# Designing a minibinder against an acyl-CoA thioesterase

Our target was an acyl-CoA thioesterase from Hyphomicrobiales, a type of enzyme that hydrolyses acyl-CoA thioesters.

Here is the target sequence: MSQNQFVPPDGAFTRTVPIRFSHCDPAGVVYFPHYFDMFNGLIEDWYTEQLGVNYSKLIISDRHGFPYVHIETDFKMPSRMGEHLDLTLLLTRIGRSSLSVVIVGHLGGVERLRARLVTAMTSLETQRAIELPQALRQKFEDYLRRTGPAQS

We began with this 69-residue binder: MEITSITIDIPTDDGIVYLFITVELPDGRRKTKEVEAPASELQEVYADLDRYVRDAVEEIIDELEEEDE

Predicted structure:
Amino acid sequence: MSQNQFVPPDGAFTRTVPIRFSHCDPAGVVYFPHYFDMFNGLIEDWYTEQLGVNYSKLIISDRHGFPYVHIETDFKMPSRMGEHLDLTLLLTRIGRSSLSVVIVGHLGGVERLRARLVTAMTSLETQRAIELPQALRQKFEDYLRRTGPAQS
Amino acid sequence: MEITSITIDIPTDDGIVYLFITVELPDGRRKTKEVEAPASELQEVYADLDRYVRDAVEEIIDELEEEDE
């Protein structure tokens, strides 16, 4: 019988999230809104740690936002209190102003969730989408080249 | 009953935010509920996503109870 197998590509950004009491419903299973906070944290850490970009400075000083324009999450298996869930960030597409991201939650080689996210770089001053700055685009392209395109 | 998918789709203009919530029933059937909100309320949707999802699931339950009538 086929399983939802997942092995991160070499060089992929992965962070482990310990599933805590505060993440869970009374049955000890992650309550779904906490996953979205985990996704936001992973993206910020990816910018900071993998790309070498200070995420908060981008927003506060440069006045650039990255609002979501699409969020799709498939919940394949629950995660339970006491487990350590691995979250891996991959790219599928780099557009003119947009970035398409996949986050795979996995443990023990088994995919437990898959989120497909699209952000659009936006000026916080004009509220309009703006073209990705070339320096930032290059960092996205380097990561995509290193890890390969994600499967959807 | 288990939530198997949550999708939020935001058009590029000031239109409608679409939420799609899919659940799997104990008998293996899947049901999807579409919820719409004005794009002007997007921040409220994110801040109170739990309520929007719970309301959608309650509507699915209500529909199932009517079918069993």

The site ran along a target strand, Val69 to Phe75, and took in helical residues such as Phe32, Phe36 and Asn40, plus loops carrying Gly65 to Tyr68, Leu124 and Gln127. Every structure was computed and every effect on binding predicted, with nothing measured. All mutations were made in the binder, each time on the best design so far.

## 1. Ile8→Pro and Val53→Ile

With Ile8→Pro and Val53→Ile, predicted binding deteriorated sharply, and we kept the starting design. Binder Ile8 had made a backbone hydrogen bond with target Ile71, while binder Val53 touched target Phe32. Now the binder could not be placed reliably. Proline lacks an amide hydrogen and plausibly broke the strand pairing, though neither mutation was tested alone.

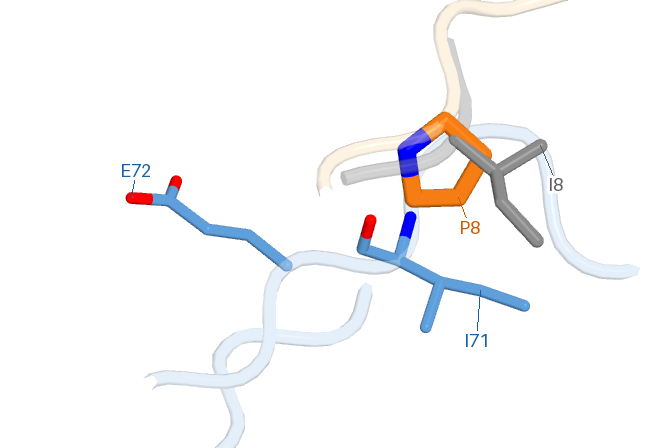
Ile8→Pro, overlaid on the earlier pose beside target Ile71 and Glu72, with the old side chain gray, the new one orange and target residues blue. These views use one predicted model apiece and draw its polar contacts as dashes; the text goes by what most predictions agree on, which may be fewer bonds.

## 2. Ile6→Val

For this binder, Ile6→Val helped predicted binding, and we carried it forward. Valine kept this strand position's contacts with target Phe32, Phe36 and Phe75, and its backbone bond to Thr73. The binder shifted, losing its Ser5 hydrogen bonds but bringing its Ile8 against target Phe36 and its Ile10 against target Tyr68. That resettling may explain the gain.

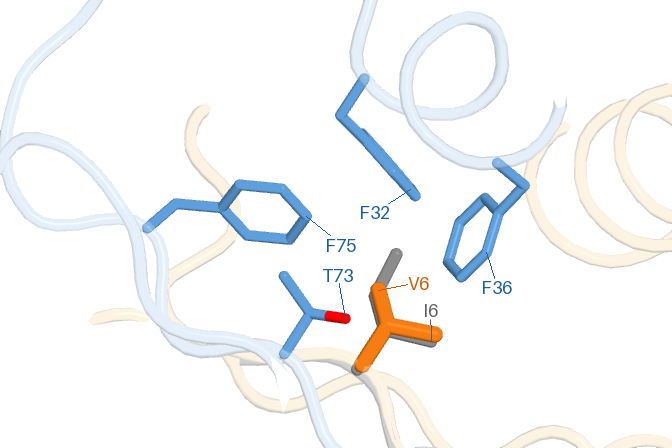
Ile6→Val with target Phe32, Phe36, Thr73 and Phe75.

## 3. Ala47→Gln and Val57→Ile

The predicted effect of Ala47→Gln and Val57→Ile, both in helices, was a reduction in binding. Glutamine found no lasting partner, and isoleucine touched target Phe32 as valine had. Elsewhere, binder Tyr46 lost its backbone bond to target Asn40, and binder Val53 left target Pro33, so the added bulk may have disturbed its neighbours.

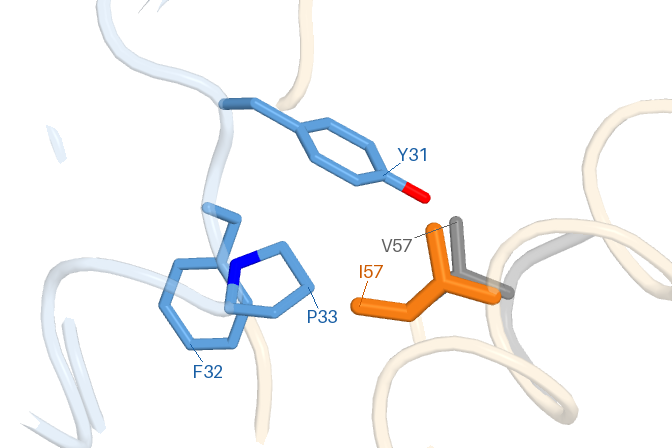
Val57→Ile with target Tyr31, Phe32 and Pro33.

## 4. Val53→Thr

Computed affinity after Val53→Thr stood below that of the best design so far. From the second helix, valine had rested against target Phe32, Pro33 and Phe36; threonine kept only the phenylalanines. These side chains have similar shapes, which suggests that a hydroxyl suited this greasy patch poorly.

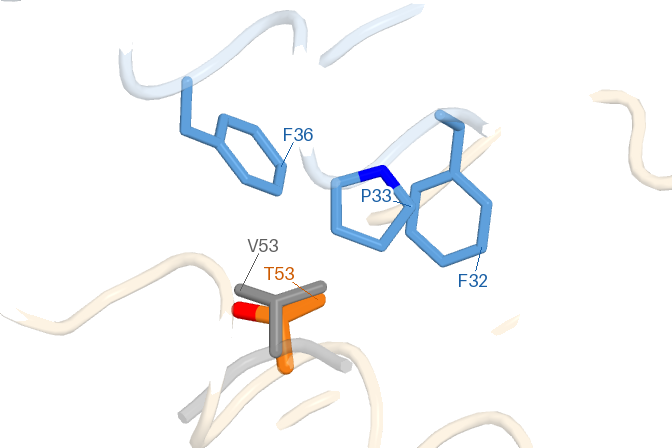
Val53→Thr with target Phe32, Pro33 and Phe36.

## 5. Thr7→Val

Relative to the best design so far, Thr7→Val hardly altered the modelled association and was not kept. On the binder's strand, threonine had grazed target His70, Ile71 and Glu72, whereas valine leaned on Glu72. The hydroxyl apparently contributed little.

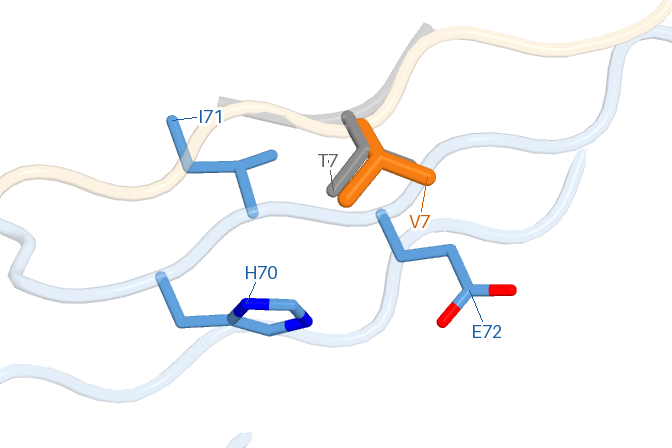
Thr7→Val with target His70, Ile71 and Glu72.

## 6. Ser5→Asp and Leu42→Phe

Under Ser5→Asp and Leu42→Phe, the predicted interaction was essentially unaffected, and we kept neither. Serine had touched target Asp74; aspartate put a negative charge beside both that residue and target Glu72. In the first helix, phenylalanine extended leucine's contact with target Pro67 to Gly65 and Leu124. Repulsion and extra packing may have cancelled out.

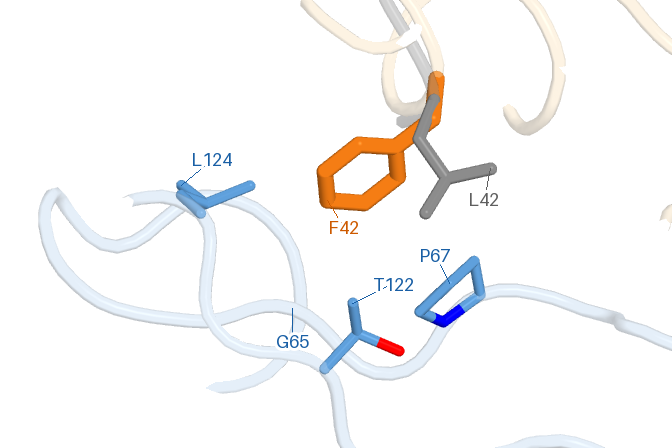
Leu42→Phe with target Gly65, Pro67, Thr122 and Leu124.

## 7. Ile8→Val and Gln43→Phe

For the design with Ile8→Val and Gln43→Phe, predicted binding improved, and both went forward. Valine preserved the backbone bond to target Ile71 but gave up packing against it and target Phe36. In the first helix, phenylalanine settled against target Ile59 and Leu124, which glutamine had only brushed. Burying that nonpolar surface could have helped, but we cannot divide the credit.

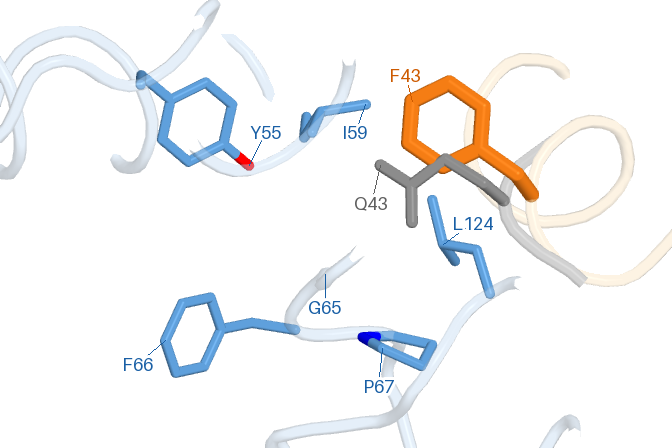
Gln43→Phe with target residues including Ile59, Pro67 and Leu124.

## 8. Thr4→Ile and Leu49→Ile

Together, Thr4→Ile and Leu49→Ile severely hindered predicted binding. Binder position 4 kept its backbone bond to target Phe75. Position 49, in the binder's second helix, held on to target Phe36 but traded Tyr68 for Phe32. The binder moved, losing first-helix contacts with target Pro67 and Gln127. Perhaps branching near the backbone fitted that second-helix position badly, although this was not isolated.

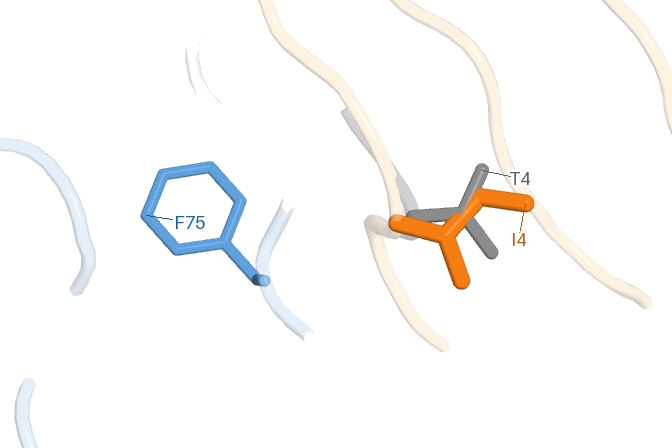
Thr4→Ile with target Phe75.

## 9. Ser5→Lys

The effect of Ser5→Lys on predicted binding was an improvement, giving us a new best design so far. Where serine had simply touched target Asp74, lysine formed salt bridges with target Glu72 and Asp74. Matching this acidic stretch of strand apparently outweighed any repulsion from nearby target Arg116.

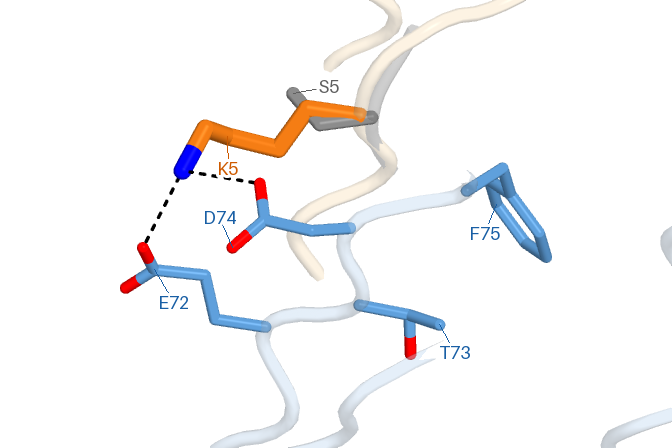
Ser5→Lys with target Glu72, Thr73, Asp74 and Phe75.

## 10. Ile10→Gln

Expected affinity after Ile10→Gln stood far below that of the best design so far. Just beyond the binder's strand, isoleucine had lain against target Tyr68 and Val69 and bonded to the latter's backbone. With glutamine, no dependable binding arrangement emerged. Nonpolar packing probably secured this end of the pairing.

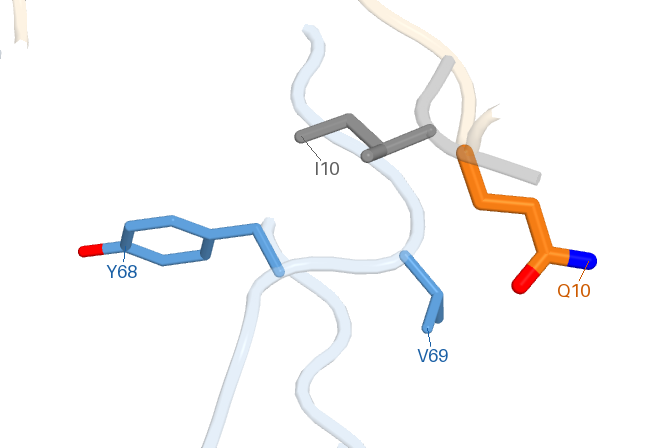
Ile10→Gln with target Tyr68 and Val69.

## 11. Val6→Ile and Asp50→Gly

Relative to the best design so far, Val6→Ile with Asp50→Gly strengthened the modelled association, and we kept both. The restored isoleucine had the same partners as valine. In the second helix, glycine removed a negative charge beside target Asp37 and only skimmed target Pro33 and Phe36. Recall that valine had earlier been preferred at binder position 6: relief of repulsion therefore seemed the likelier explanation, but glycine was never tried alone.

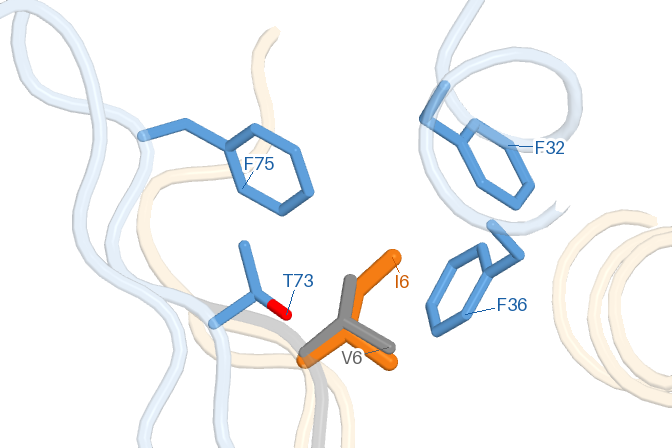
Val6→Ile with target Phe32, Phe36, Thr73 and Phe75.

## 12. Ile3→Val and Tyr46→Ser

Under Ile3→Val and Tyr46→Ser, the predicted interaction was strongly disfavoured. Valine, in the binder's opening loop, lost target Phe32 and scarcely reached Phe75. The first-helix tyrosine had hydrogen-bonded with target Asn40, Tyr55 and Phe66 while nestling against Ile59 and Gly65 to Pro67. Serine held none of these contacts steadily. Either loss could have mattered.

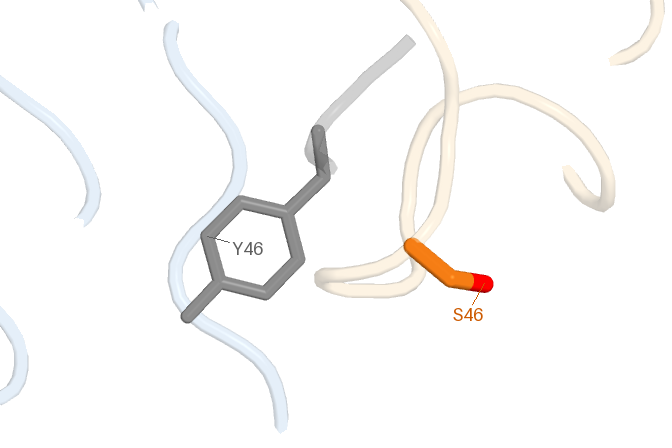
Tyr46→Ser, with the old binder overlaid on the new pose and no target residue near enough to draw.

## 13. Val53→Met

For this binder, Val53→Met hindered predicted binding. Methionine retained target Phe36 but lost Phe32, and the binder's Ile3, Ala39 and Leu42 also lost contacts. Taken with the threonine result, this suggested that the position needed compactness as well as nonpolar character.

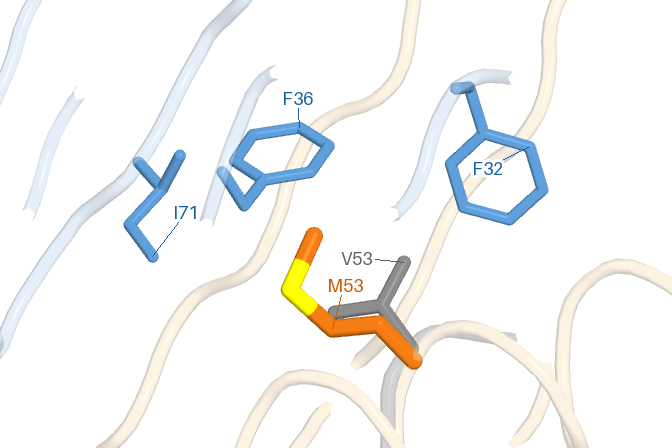
Val53→Met with target Phe32, Phe36 and Ile71.

## 14. Thr4→Lys and Thr7→Ile

The computed effect of Thr4→Lys and Thr7→Ile on binding was roughly neutral, so both threonines stayed. Lysine preserved the backbone bond to target Phe75, and isoleucine firmed up a glancing contact with target Glu72. Both strand positions seemed tolerant of these side chains.

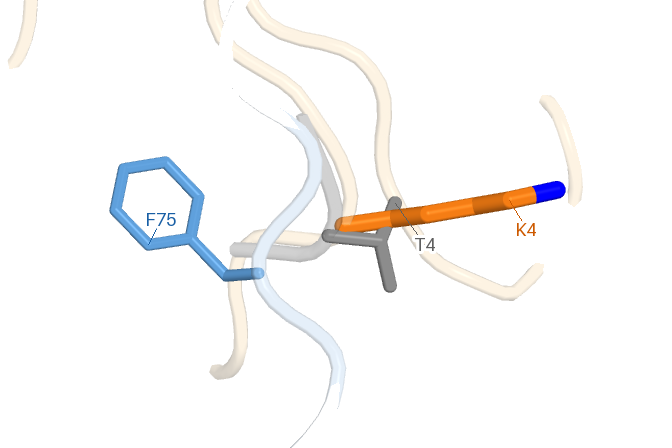
Thr4→Lys with target Phe75.

## 15. Tyr46→Ser

Predicted affinity after Tyr46→Ser alone stood far below that of the best design so far. Serine hydrogen-bonded to target Asn40, but the ring's packing and the bonds to target Tyr55 and Phe66 were gone. Binder Phe43 picked up new contacts without making up the difference. Here we could see that losing the tyrosine was enough for a large drop.

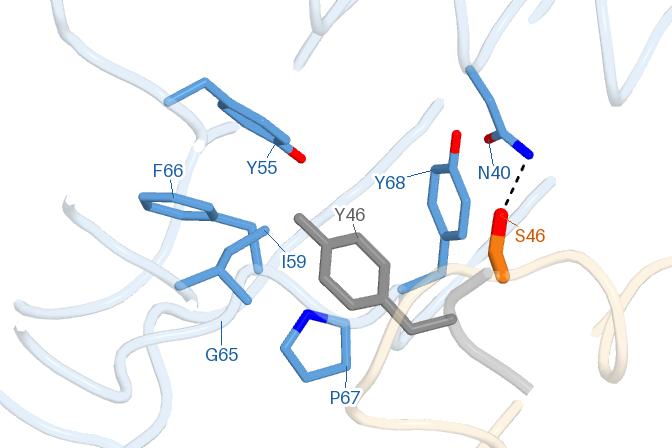
Tyr46→Ser with target Asn40, Tyr55, Ile59 and Gly65 to Tyr68.

## 16. Ile10→Thr and Leu64→Phe

With Ile10→Thr and Leu64→Phe, predicted binding deteriorated. Threonine kept the backbone bond to target Val69 and added a bond to the backbone of target Tyr68, but lost isoleucine's packing against both. Binder position 64, in the second helix, had no lasting target contact before or after. That pointed again, tentatively, to the value of a nonpolar binder residue 10.

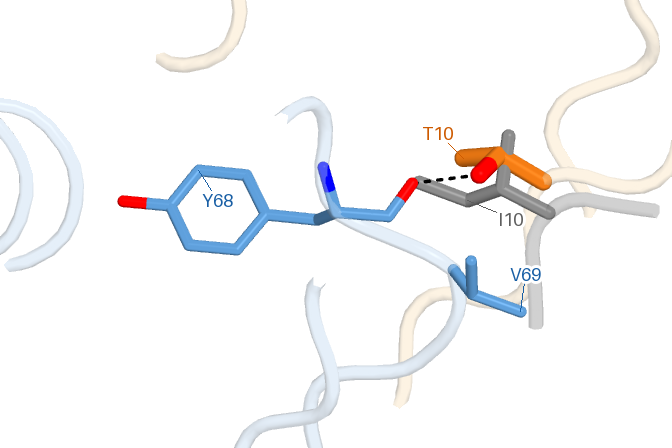
Ile10→Thr with target Tyr68 and Val69.

## 17. Thr4→Gln and Ala39→Met

Thr4→Gln with Ala39→Met was about neutral for predicted binding, and neither was retained. Glutamine maintained the backbone pairing with target Phe75. In the first helix, methionine touched target Gln127 as alanine had, and added a hydrogen bond from its own backbone, with no evident benefit.

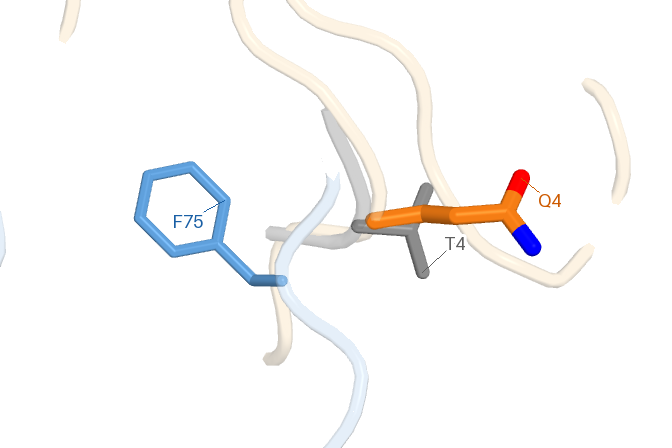
Thr4→Gln with target Phe75.

## 18. Tyr46→Ser and Leu49→Val

Under Tyr46→Ser and Leu49→Val, the modelled interaction was heavily disfavoured. The tyrosine's network disappeared again, and where leucine had pressed against target Phe36 and Tyr68, valine only grazed Tyr68 and Ile71. Because serine alone had been so costly, we could not tell what valine contributed.

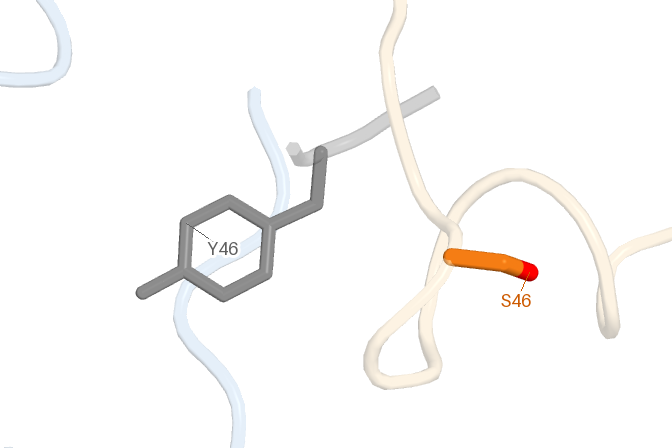
Tyr46→Ser, with the previous binder superimposed on the new pose and no target residue within drawing range.

## What this target wants from a binder

The best overall was design 11, predicted to bind far better than the start, with a confidently modelled interface. It carried Ser5→Lys, Ile8→Val, Gln43→Phe and Asp50→Gly, while position 6 had returned to isoleucine.

Here is its sequence: MEITKITVDIPTDDGIVYLFITVELPDGRRKTKEVEAPASELFEVYADLGRYVRDAVEEIIDELEEEDE

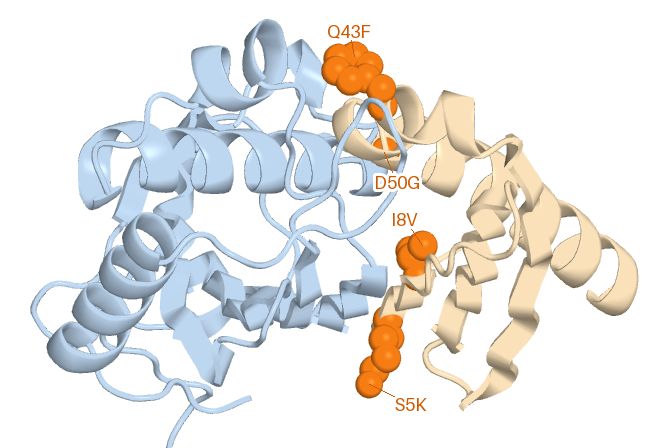
The final complex, with the target pale blue, the binder pale orange and side chains that differ from the start as orange spheres.

So what should you take away? The predictions favoured a binder whose backbone at positions 4, 6, 8 and 10 paired with the target strand from Phe75 to Val69. Along that stretch, they favoured a positive binder residue 5 facing target Glu72 and Asp74, branched nonpolar residues at binder positions 6 and 8, and isoleucine at 10. Binder positions 4 and 7 accepted several substitutions.

On the helices, they strongly favoured keeping binder Tyr46, which combined aromatic packing with hydrogen bonds around target Tyr55 and Phe66. Compact, nonpolar binder Val53 suited target Phe32 and Phe36. The binder's Phe43, Leu49 and Gly50 were also supported, though only by paired mutations.

Finally, the predictions argued against shrinking binder residue 46, making residue 10 polar, or making residue 53 polar or long. With less certainty, they also discouraged proline in the pairing strand and a negative charge facing target Asp37.